Fitting a nanobody to a Deinococcus DUF3052 protein

A tryptophan on a beta strand, surrounded by aliphatic side chains, marks this site on the target, a DUF3052 domain-containing protein from Deinococcus. All structures here are computed, so every effect on binding is a prediction rather than a measurement.

Target sequence: MHLKPELRIQVFGEPQPTPEEHITGNTTADPDAVVAHAHNQQELEALLPDLRGAIKKNTLIWLLYPKGNKAFHRDTIHTFMRTQGLQGTSMISVDKIWSAMRFKMLD

Starting nanobody: EVQLQESGGGLVQAGGSLRLSCAASGSISGILATGWYRQAPGKQREVVAVIFTFGETRYVDSVKGRFTISRDNAKNTVYLQMNSLKPEDTAVYYCNVKFFTRGGREEWGKGTLVTVSS

Predicted structure:
């Protein structure tokens, strides 16, 4: 642990193809926020174990998912994530491609 | 592209207050977090305070209770109210925005100098 804290944001999944541009991707303990990108249910399921390992009680949790996917959208994601102990709390449009849903851990 | 304009820096005596402003213009959608960072001479740049998209705030321990980050969405401006200033708060203060996409994409302001004299 260093004396000067950094804002620690851990990123999972695509579309993050440029590792050197990652903000705090090198920090593995107690991120302030996690930001996950998933194009479909399979990708979401694949990243969940690592995501779960990174989050703590006060970690901000965001999932980005593509607009216009009839098989993978707000309602399917919200329902599935509840089965994983994560409650969707908010959603925004990020850009023309992505929406973001915020989660919190269920008690 | 986002442009950041900082203002509000200056010279102040210990125990005094300053309010920094960071006005954002351009393509401001998709911002995950806006924050204030500072860099003292010969030191690494450090995070001071962050405000996230839905208003959650985080502070480095050394400023907690003294500094307050806030946002005025109508003006696209983030503020840092700095109270009970100490000489150790002397630094160049930078505004930074981080975006949801690409994870590491960020923009920096040019910085504003804060000098706290004893």
């Amino acid at each position: 642990m260093h004396l000067k804290p950094e804002l620690r944001i851990q990123v999972f999944g695509e579309p993050q193809p440029t590792p050197e541009e990652h903000i705090t991707g090198n920090t593995t303990a107690d991120p302030d926020a996690v930001v996950a990108h998933a194009h479909n249910q399979q990708e979401l399921e694949a990243l969940l174990p690592d995501l779960r390992g990174a989050i703590k009680k006060n970690t901000l949790i965001w999932l980005l998912y593509p607009k216009g996917n009839k098989a993978f959208h707000r309602d399917t994601i919200h329902t599935f994530m509840r089965t994983q102990g994560l409650q969707g709390t908010s959603m925004i449009s990020v850009d023309k491609i992505w929406s973001a849903m915020r989660f919190k851990m269920l008690d | 592209e986002v442009q950041l304009q900082e203002s509000g820096g200056g010279l102040v005596q210990a125990g005094g207050s300053l309010r920094l402003s960071c006005a954002a213009s351009g393509s401001i959608s998709g911002i995950l977090a806006t924050g204030w960072y500072r860099q003292a001479p010969g030191k690494q740049r450090e995070v001071v305070a962050v405000i996230f998209t839905f208003g959650e705030t985080r502070y480095v321990d050394s400023v907690k209770g003294r500094f307050t980050i806030s946002r005025d969405n109508a003006k696209n401006t983030v503020y840092l109210q700095m109270n009970s200033l100490k000489p150790e708060d002397t630094a160049v203060y930078y505004c930074n925005v981080k975006f949801f996409t690409r994870g590491g994409r960020e923009e920096w302001g040019k910085g504003t100098l804060v000098t706290v004299s004893s």

Numbering is sequential along each chain, without an antibody scheme. Each mutant is compared with the baseline, the best design so far.

Q: What happens on changing binder Thr53 to Phe and Arg58 to Ala, both in CDR2?

A: Predicted binding is much weaker. Position 53 trades target Trp62 for Ile92. Ala58 touches target Met1 and Leu3 but loses arginine's salt bridge to Asp32 and hydrogen bond to the Asn58 backbone. Either substitution could be responsible.

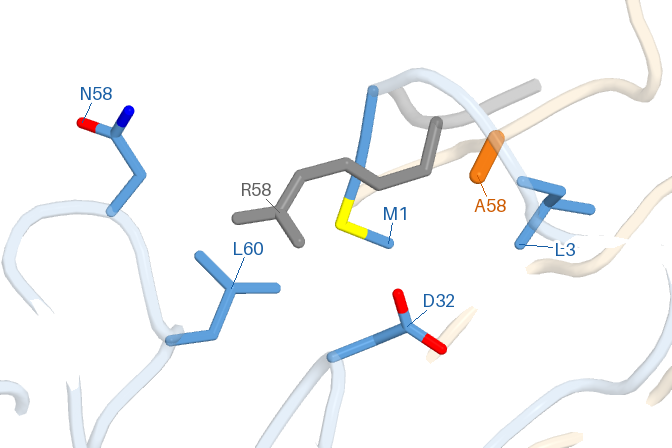
Arg58 to Ala, with the old side chain gray, the new one orange, and target Met1, Leu3, Asp32 and Asn58 blue. Throughout, dashed lines are the polar contacts of just the one model drawn; the text goes by what most predictions agree on, which may be fewer bonds.

Q: How does binder Thr53 to Trp fare alone?

A: It comes out far behind in the prediction. The indole lies against target Ile92 and Val94 instead of Trp62, and binder Leu32 and Phe100 also lose Trp62. A bulky ring here seems to disrupt the surrounding fit.

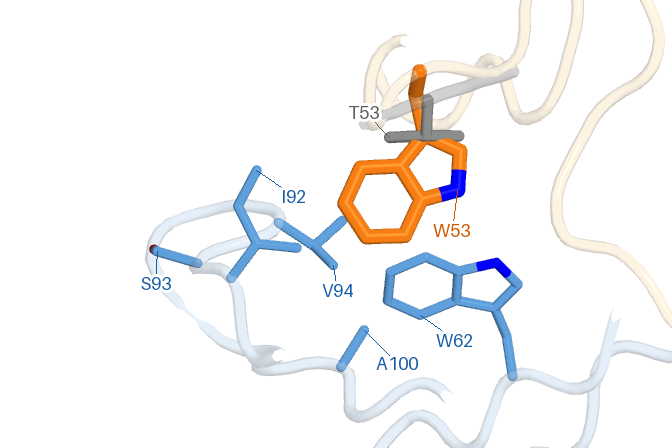
Thr53 to Trp near target Trp62, Ile92 and Val94, with the old binder overlaid on the new pose.

Q: What about Phe100 to Asn with Gly104 to Ser, in the binder's CDR3?

A: Predicted affinity decreases sharply. Phe100 rests on target Trp62, Leu64, Ile92 and Val94, whereas Asn100 hydrogen-bonds to His37. Ser104 bonds to the target's Ile9 backbone, and the pose shifts. The polar gains probably cannot replace the hydrophobic packing.

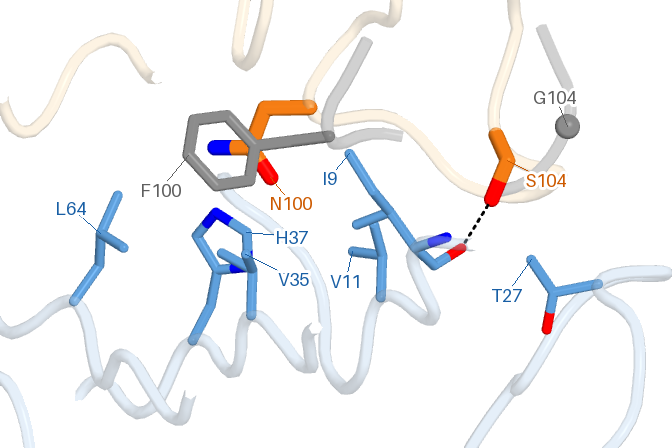
Phe100 to Asn and Gly104 to Ser near target Ile9, His37 and Leu64, with the old binder overlaid on the new pose.

Q: And Gly103 to Ser with Glu106 to Tyr, in the same loop?

A: Predicted binding is about the same, so neither is kept. Position 103 only grazes the target either way. Tyr106 meets target His22 where glutamate has no steady partner, but with no evident benefit.

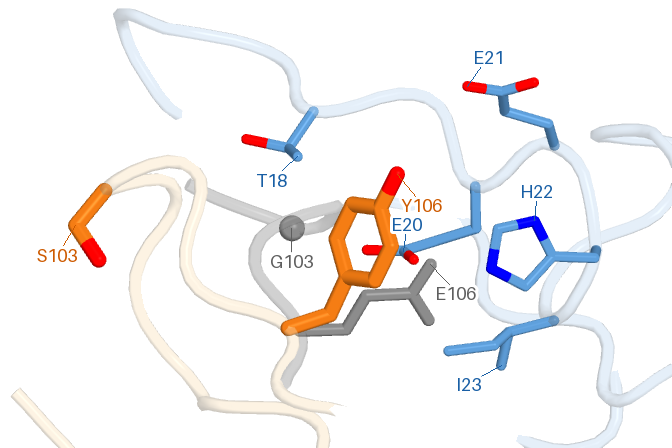
Gly103 to Ser and Glu106 to Tyr near target Thr18 and His22, with the old binder overlaid on the new pose.

Q: What does binder Arg102 to Tyr do?

A: Predicted affinity is essentially unchanged, and the baseline stays. Both side chains merely brush the target around Pro15 and Gln16, suggesting that this CDR3 position contributes little.

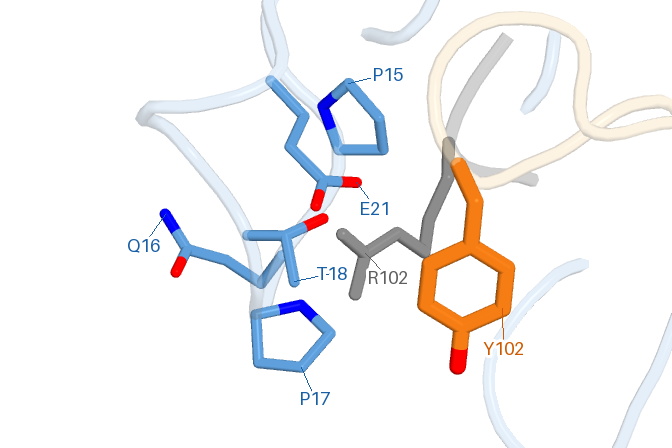
Binder Arg102 to Tyr beside target Pro15, Gln16 and Pro17.

Q: How do binder Glu56 to Arg and Arg58 to Ser fare together?

A: The pair is computed to be highly unfavorable. In the baseline, these CDR2 residues form salt bridges with target Arg102 and Asp32, respectively. The mutant cannot be placed reliably, so its contacts are unknown, but losing both bridges and bringing two arginines together is a plausible cause.

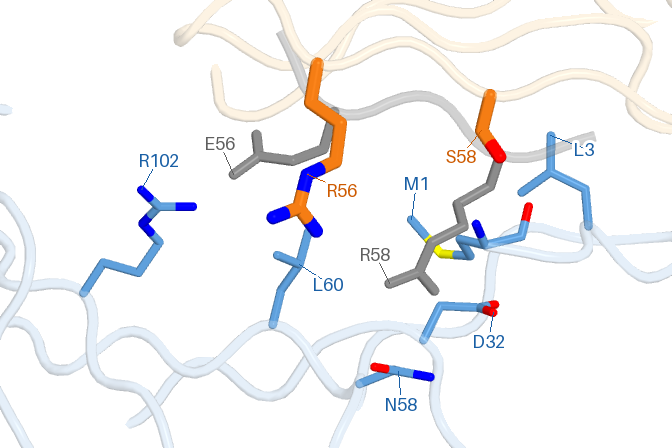
Glu56 to Arg and Arg58 to Ser, with target Asp32, Asn58 and Arg102.

Q: What follows from binder Glu56 to Met alone?

A: Predicted binding is weaker. Methionine keeps the contact with target Leu60 but has no charge to pair with target Arg102, which points to the salt bridge as the important part.

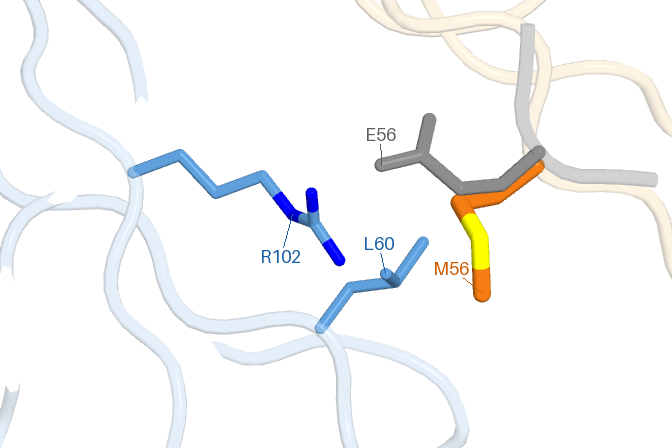
Glu56 to Met beside target Leu60 and Arg102.

Q: What if the binder combines Ser29 to Ile, in CDR1, with Phe100 to Val?

A: This mutant falls far behind in the prediction. Position 29 goes from skimming target Val94 to lying against Asp95. Val100 keeps target Leu64 and bonds through its backbone to His37, but loses Trp62, Ile92 and Val94. Valine is probably too short for this patch, though its effect is not isolated.

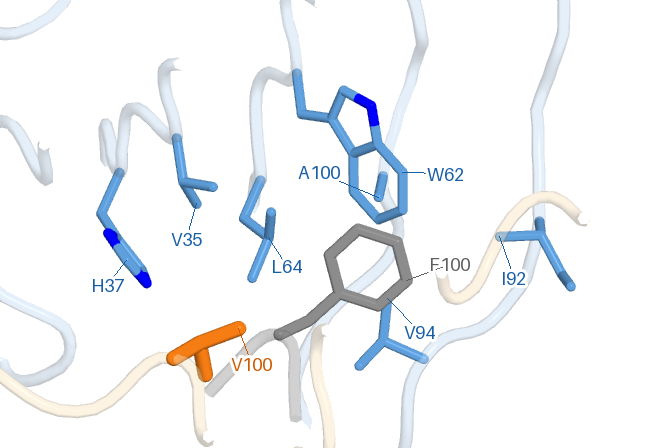
Phe100 to Val among target His37, Trp62, Leu64, Ile92 and Val94.

Q: What comes of binder Phe54 to Trp, in CDR2, with Gly104 to Asp?

A: Predicted affinity decreases. Trp54 retains target Trp62 but loses Ser90 and Ile92, while binder Leu32 and Thr53 come off Trp62. Asp104 brings a charge just within reach of target Ile9 and Val11. Either the larger ring or the unpaired charge may fit poorly.

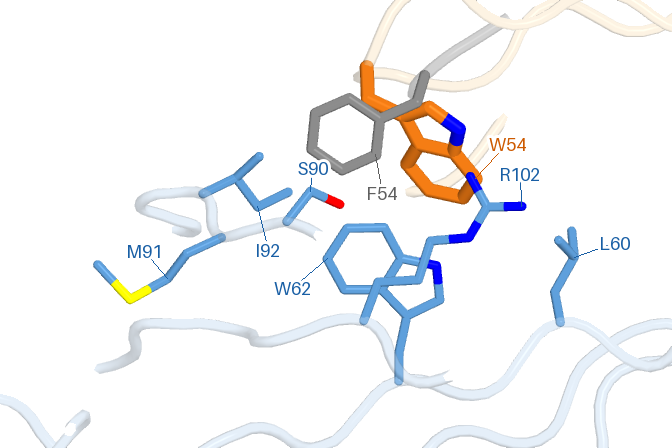
Phe54 to Trp near target Trp62, Ser90 and Ile92.

Q: What about binder Arg58 to Tyr with Phe100 to Val?

A: Predicted binding is far weaker. No dependable pose emerges, so only the old contacts offer an explanation: the mutant lacks both the charge that pairs with target Asp32 and a ring that covers the Trp62 patch.

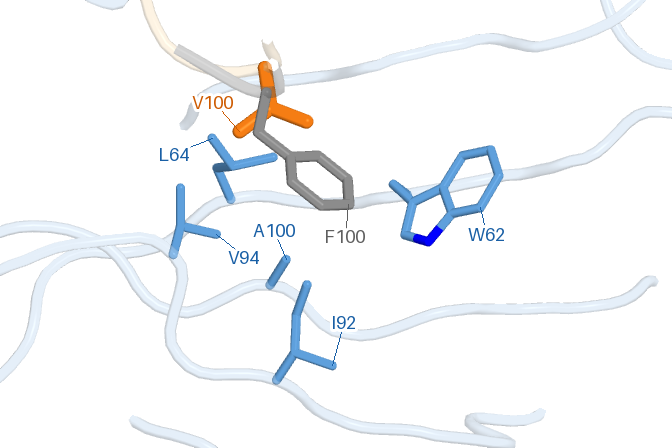
Phe100 to Val, with target Trp62, Leu64, Ile92 and Val94.

Q: How does binder Glu56 to Gln compare?

A: It is computed to be unfavorable. Glutamine touches target Leu60 and Arg102, and neighboring binder residues gain packing, but the salt bridge is gone. Since glutamine has nearly glutamate's shape, charge is the likely difference, as with methionine.

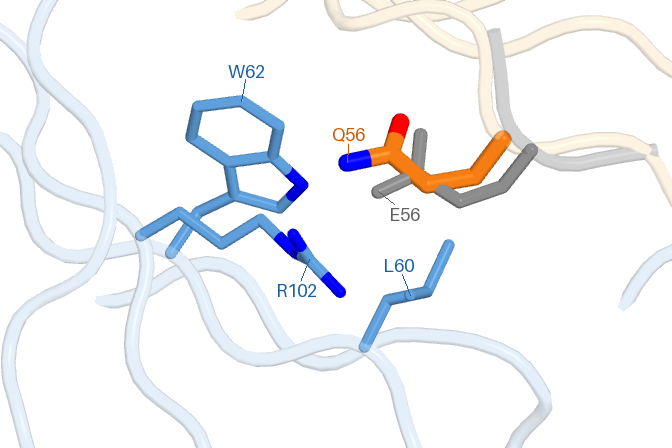
Glu56 to Gln beside target Leu60, Trp62 and Arg102.

Q: What does binder Lys98 to Arg do in CDR3?

A: Predicted affinity increases, and this mutant becomes the baseline. Arg98 keeps target Ile9 while giving up Leu7. Elsewhere, binder Val50 gains target Leu3, and binder Arg58 and Arg102 add hydrogen bonds to target Asp32 and Glu14, respectively. Arg98's own contacts do not explain the gain, which may be indirect.

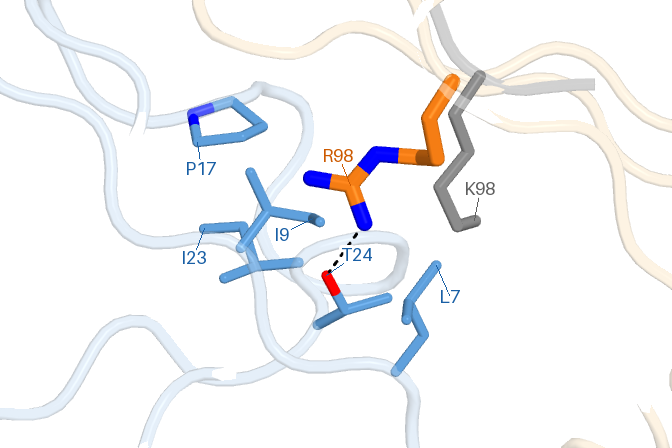
Lys98 to Arg near target Leu7, Ile9 and Thr24.

Q: What happens with binder Ala33 to Val, in CDR1, and Tyr59 to Trp, in CDR2?

A: The pair comes out ahead in the prediction, and both are carried forward. Val33 settles against target Leu7, which alanine hardly reaches. Trp59 keeps the backbone hydrogen bond to target Leu3 and adds another to Met1, along with packing there, although binder Val47 loses target Pro5. Fuller hydrophobic contact at either position could account for the gain.

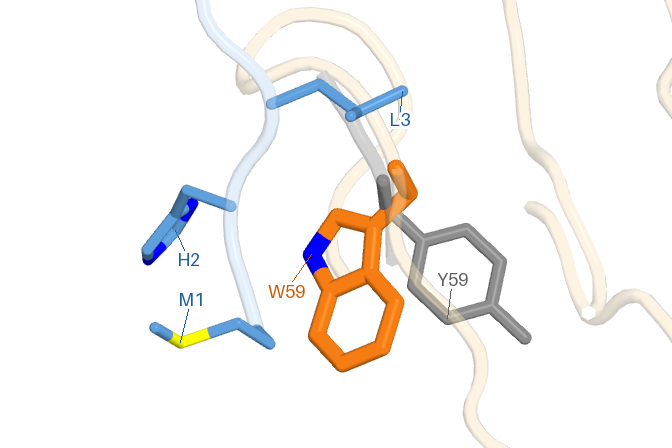
Tyr59 to Trp beside target Met1, His2 and Leu3.

Q: And binder Phe100 to Gly?

A: Predicted affinity decreases steeply. The backbone hydrogen bond to target His37, present in this baseline, survives, but the position's packing with Trp62, Leu64, Ile92, Val94 and Ala100 vanishes. Binder Arg58 also loses its salt bridge. This single substitution supports the ring's role as an anchor.

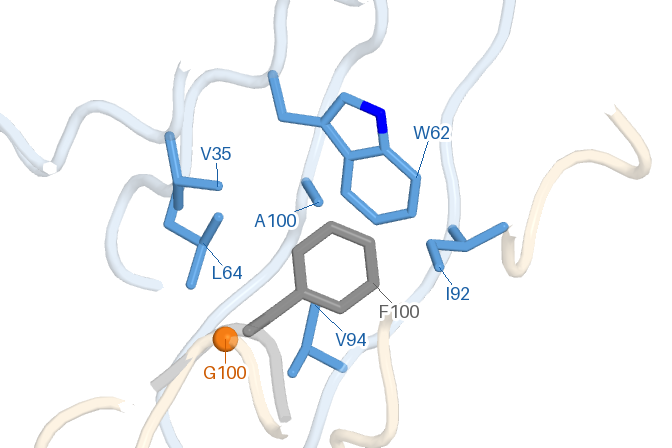
Phe100 to Gly among target Trp62, Leu64, Ile92, Val94 and Ala100.

Q: How does binder Phe54 to Glu fare?

A: Predicted binding is stronger, and the substitution joins the baseline. Glu54 still touches target Trp62 and, while losing Ile92, gains a hydrogen bond to Ser90 and a salt bridge with target Arg102. This edge of the hydrophobic patch offers polar partners, which a carboxylate can presumably use better than a ring.

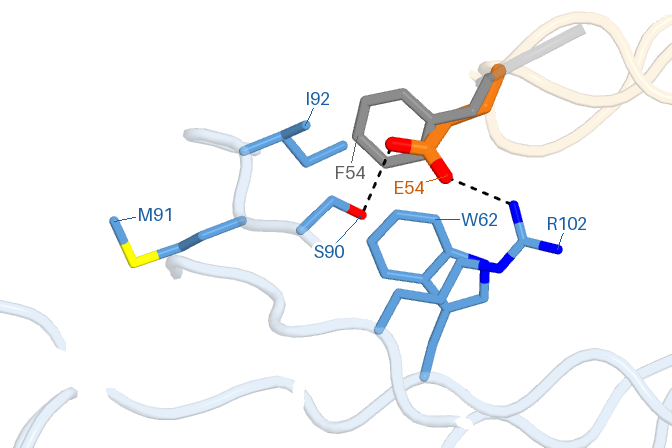
Phe54 to Glu near target Trp62, Ser90 and Arg102.

Q: What about binder Val33 to Ile?

A: It comes out behind in the prediction, so valine stays. Ile33 keeps target Leu7 and reaches Ile9, but binder Leu32 loses its own hold on Ile9. The extra carbon may displace a useful neighbor.

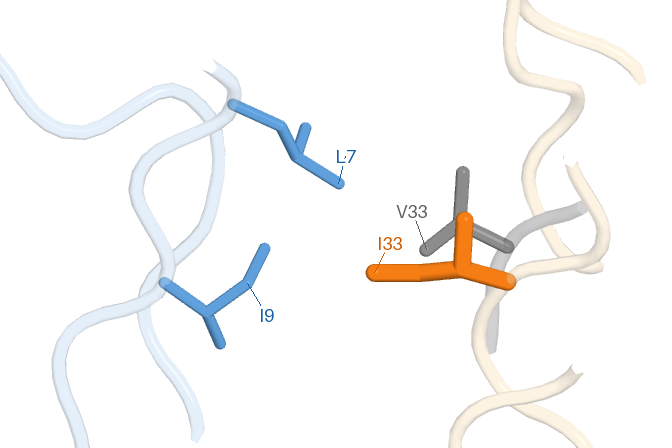
Val33 to Ile beside target Leu7 and Ile9.

The best design overall carries Ala33 to Val, Phe54 to Glu, Tyr59 to Trp and Lys98 to Arg, and its predicted binding is far stronger than the starting nanobody's.

Final sequence: EVQLQESGGGLVQAGGSLRLSCAASGSISGILVTGWYRQAPGKQREVVAVIFTEGETRWVDSVKGRFTISRDNAKNTVYLQMNSLKPEDTAVYYCNVRFFTRGGREEWGKGTLVTVSS

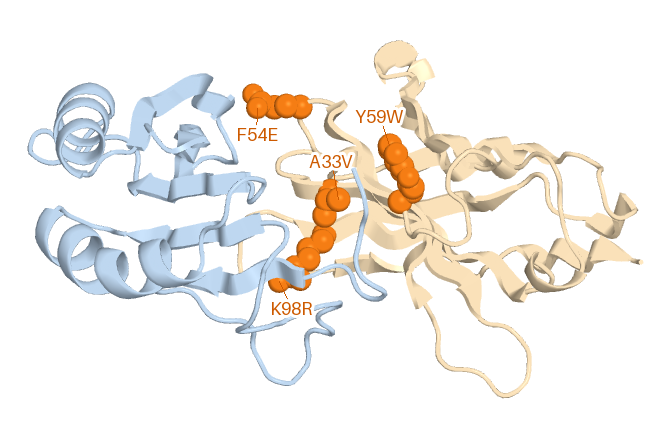
The final complex, with the target pale blue, the binder pale orange and side chains that differ from the start as orange spheres.

Against this target, the predictions favor a hydrophobic anchor flanked by matched charges. Binder Phe100 covers target Trp62, Leu64, Ile92 and Val94, while glutamates at binder positions 54 and 56 pair with target Arg102. Binder Arg58 pairs with target Asp32 and appears worth keeping, though it is never changed alone. Arginine is preferred to lysine at binder position 98, beside target Ile9. Binder Val33 and Trp59 are favored as a pair, against target Leu7 and Met1.

On the binder, the predictions argue against shrinking Phe100, removing the negative charge at 56, replacing the small Thr53 with an aromatic ring, or lengthening Val33 to isoleucine. Added contacts seem to offer little when they cost the anchor, a salt bridge or a neighbor's fit around target Trp62 without a well-matched interaction in return.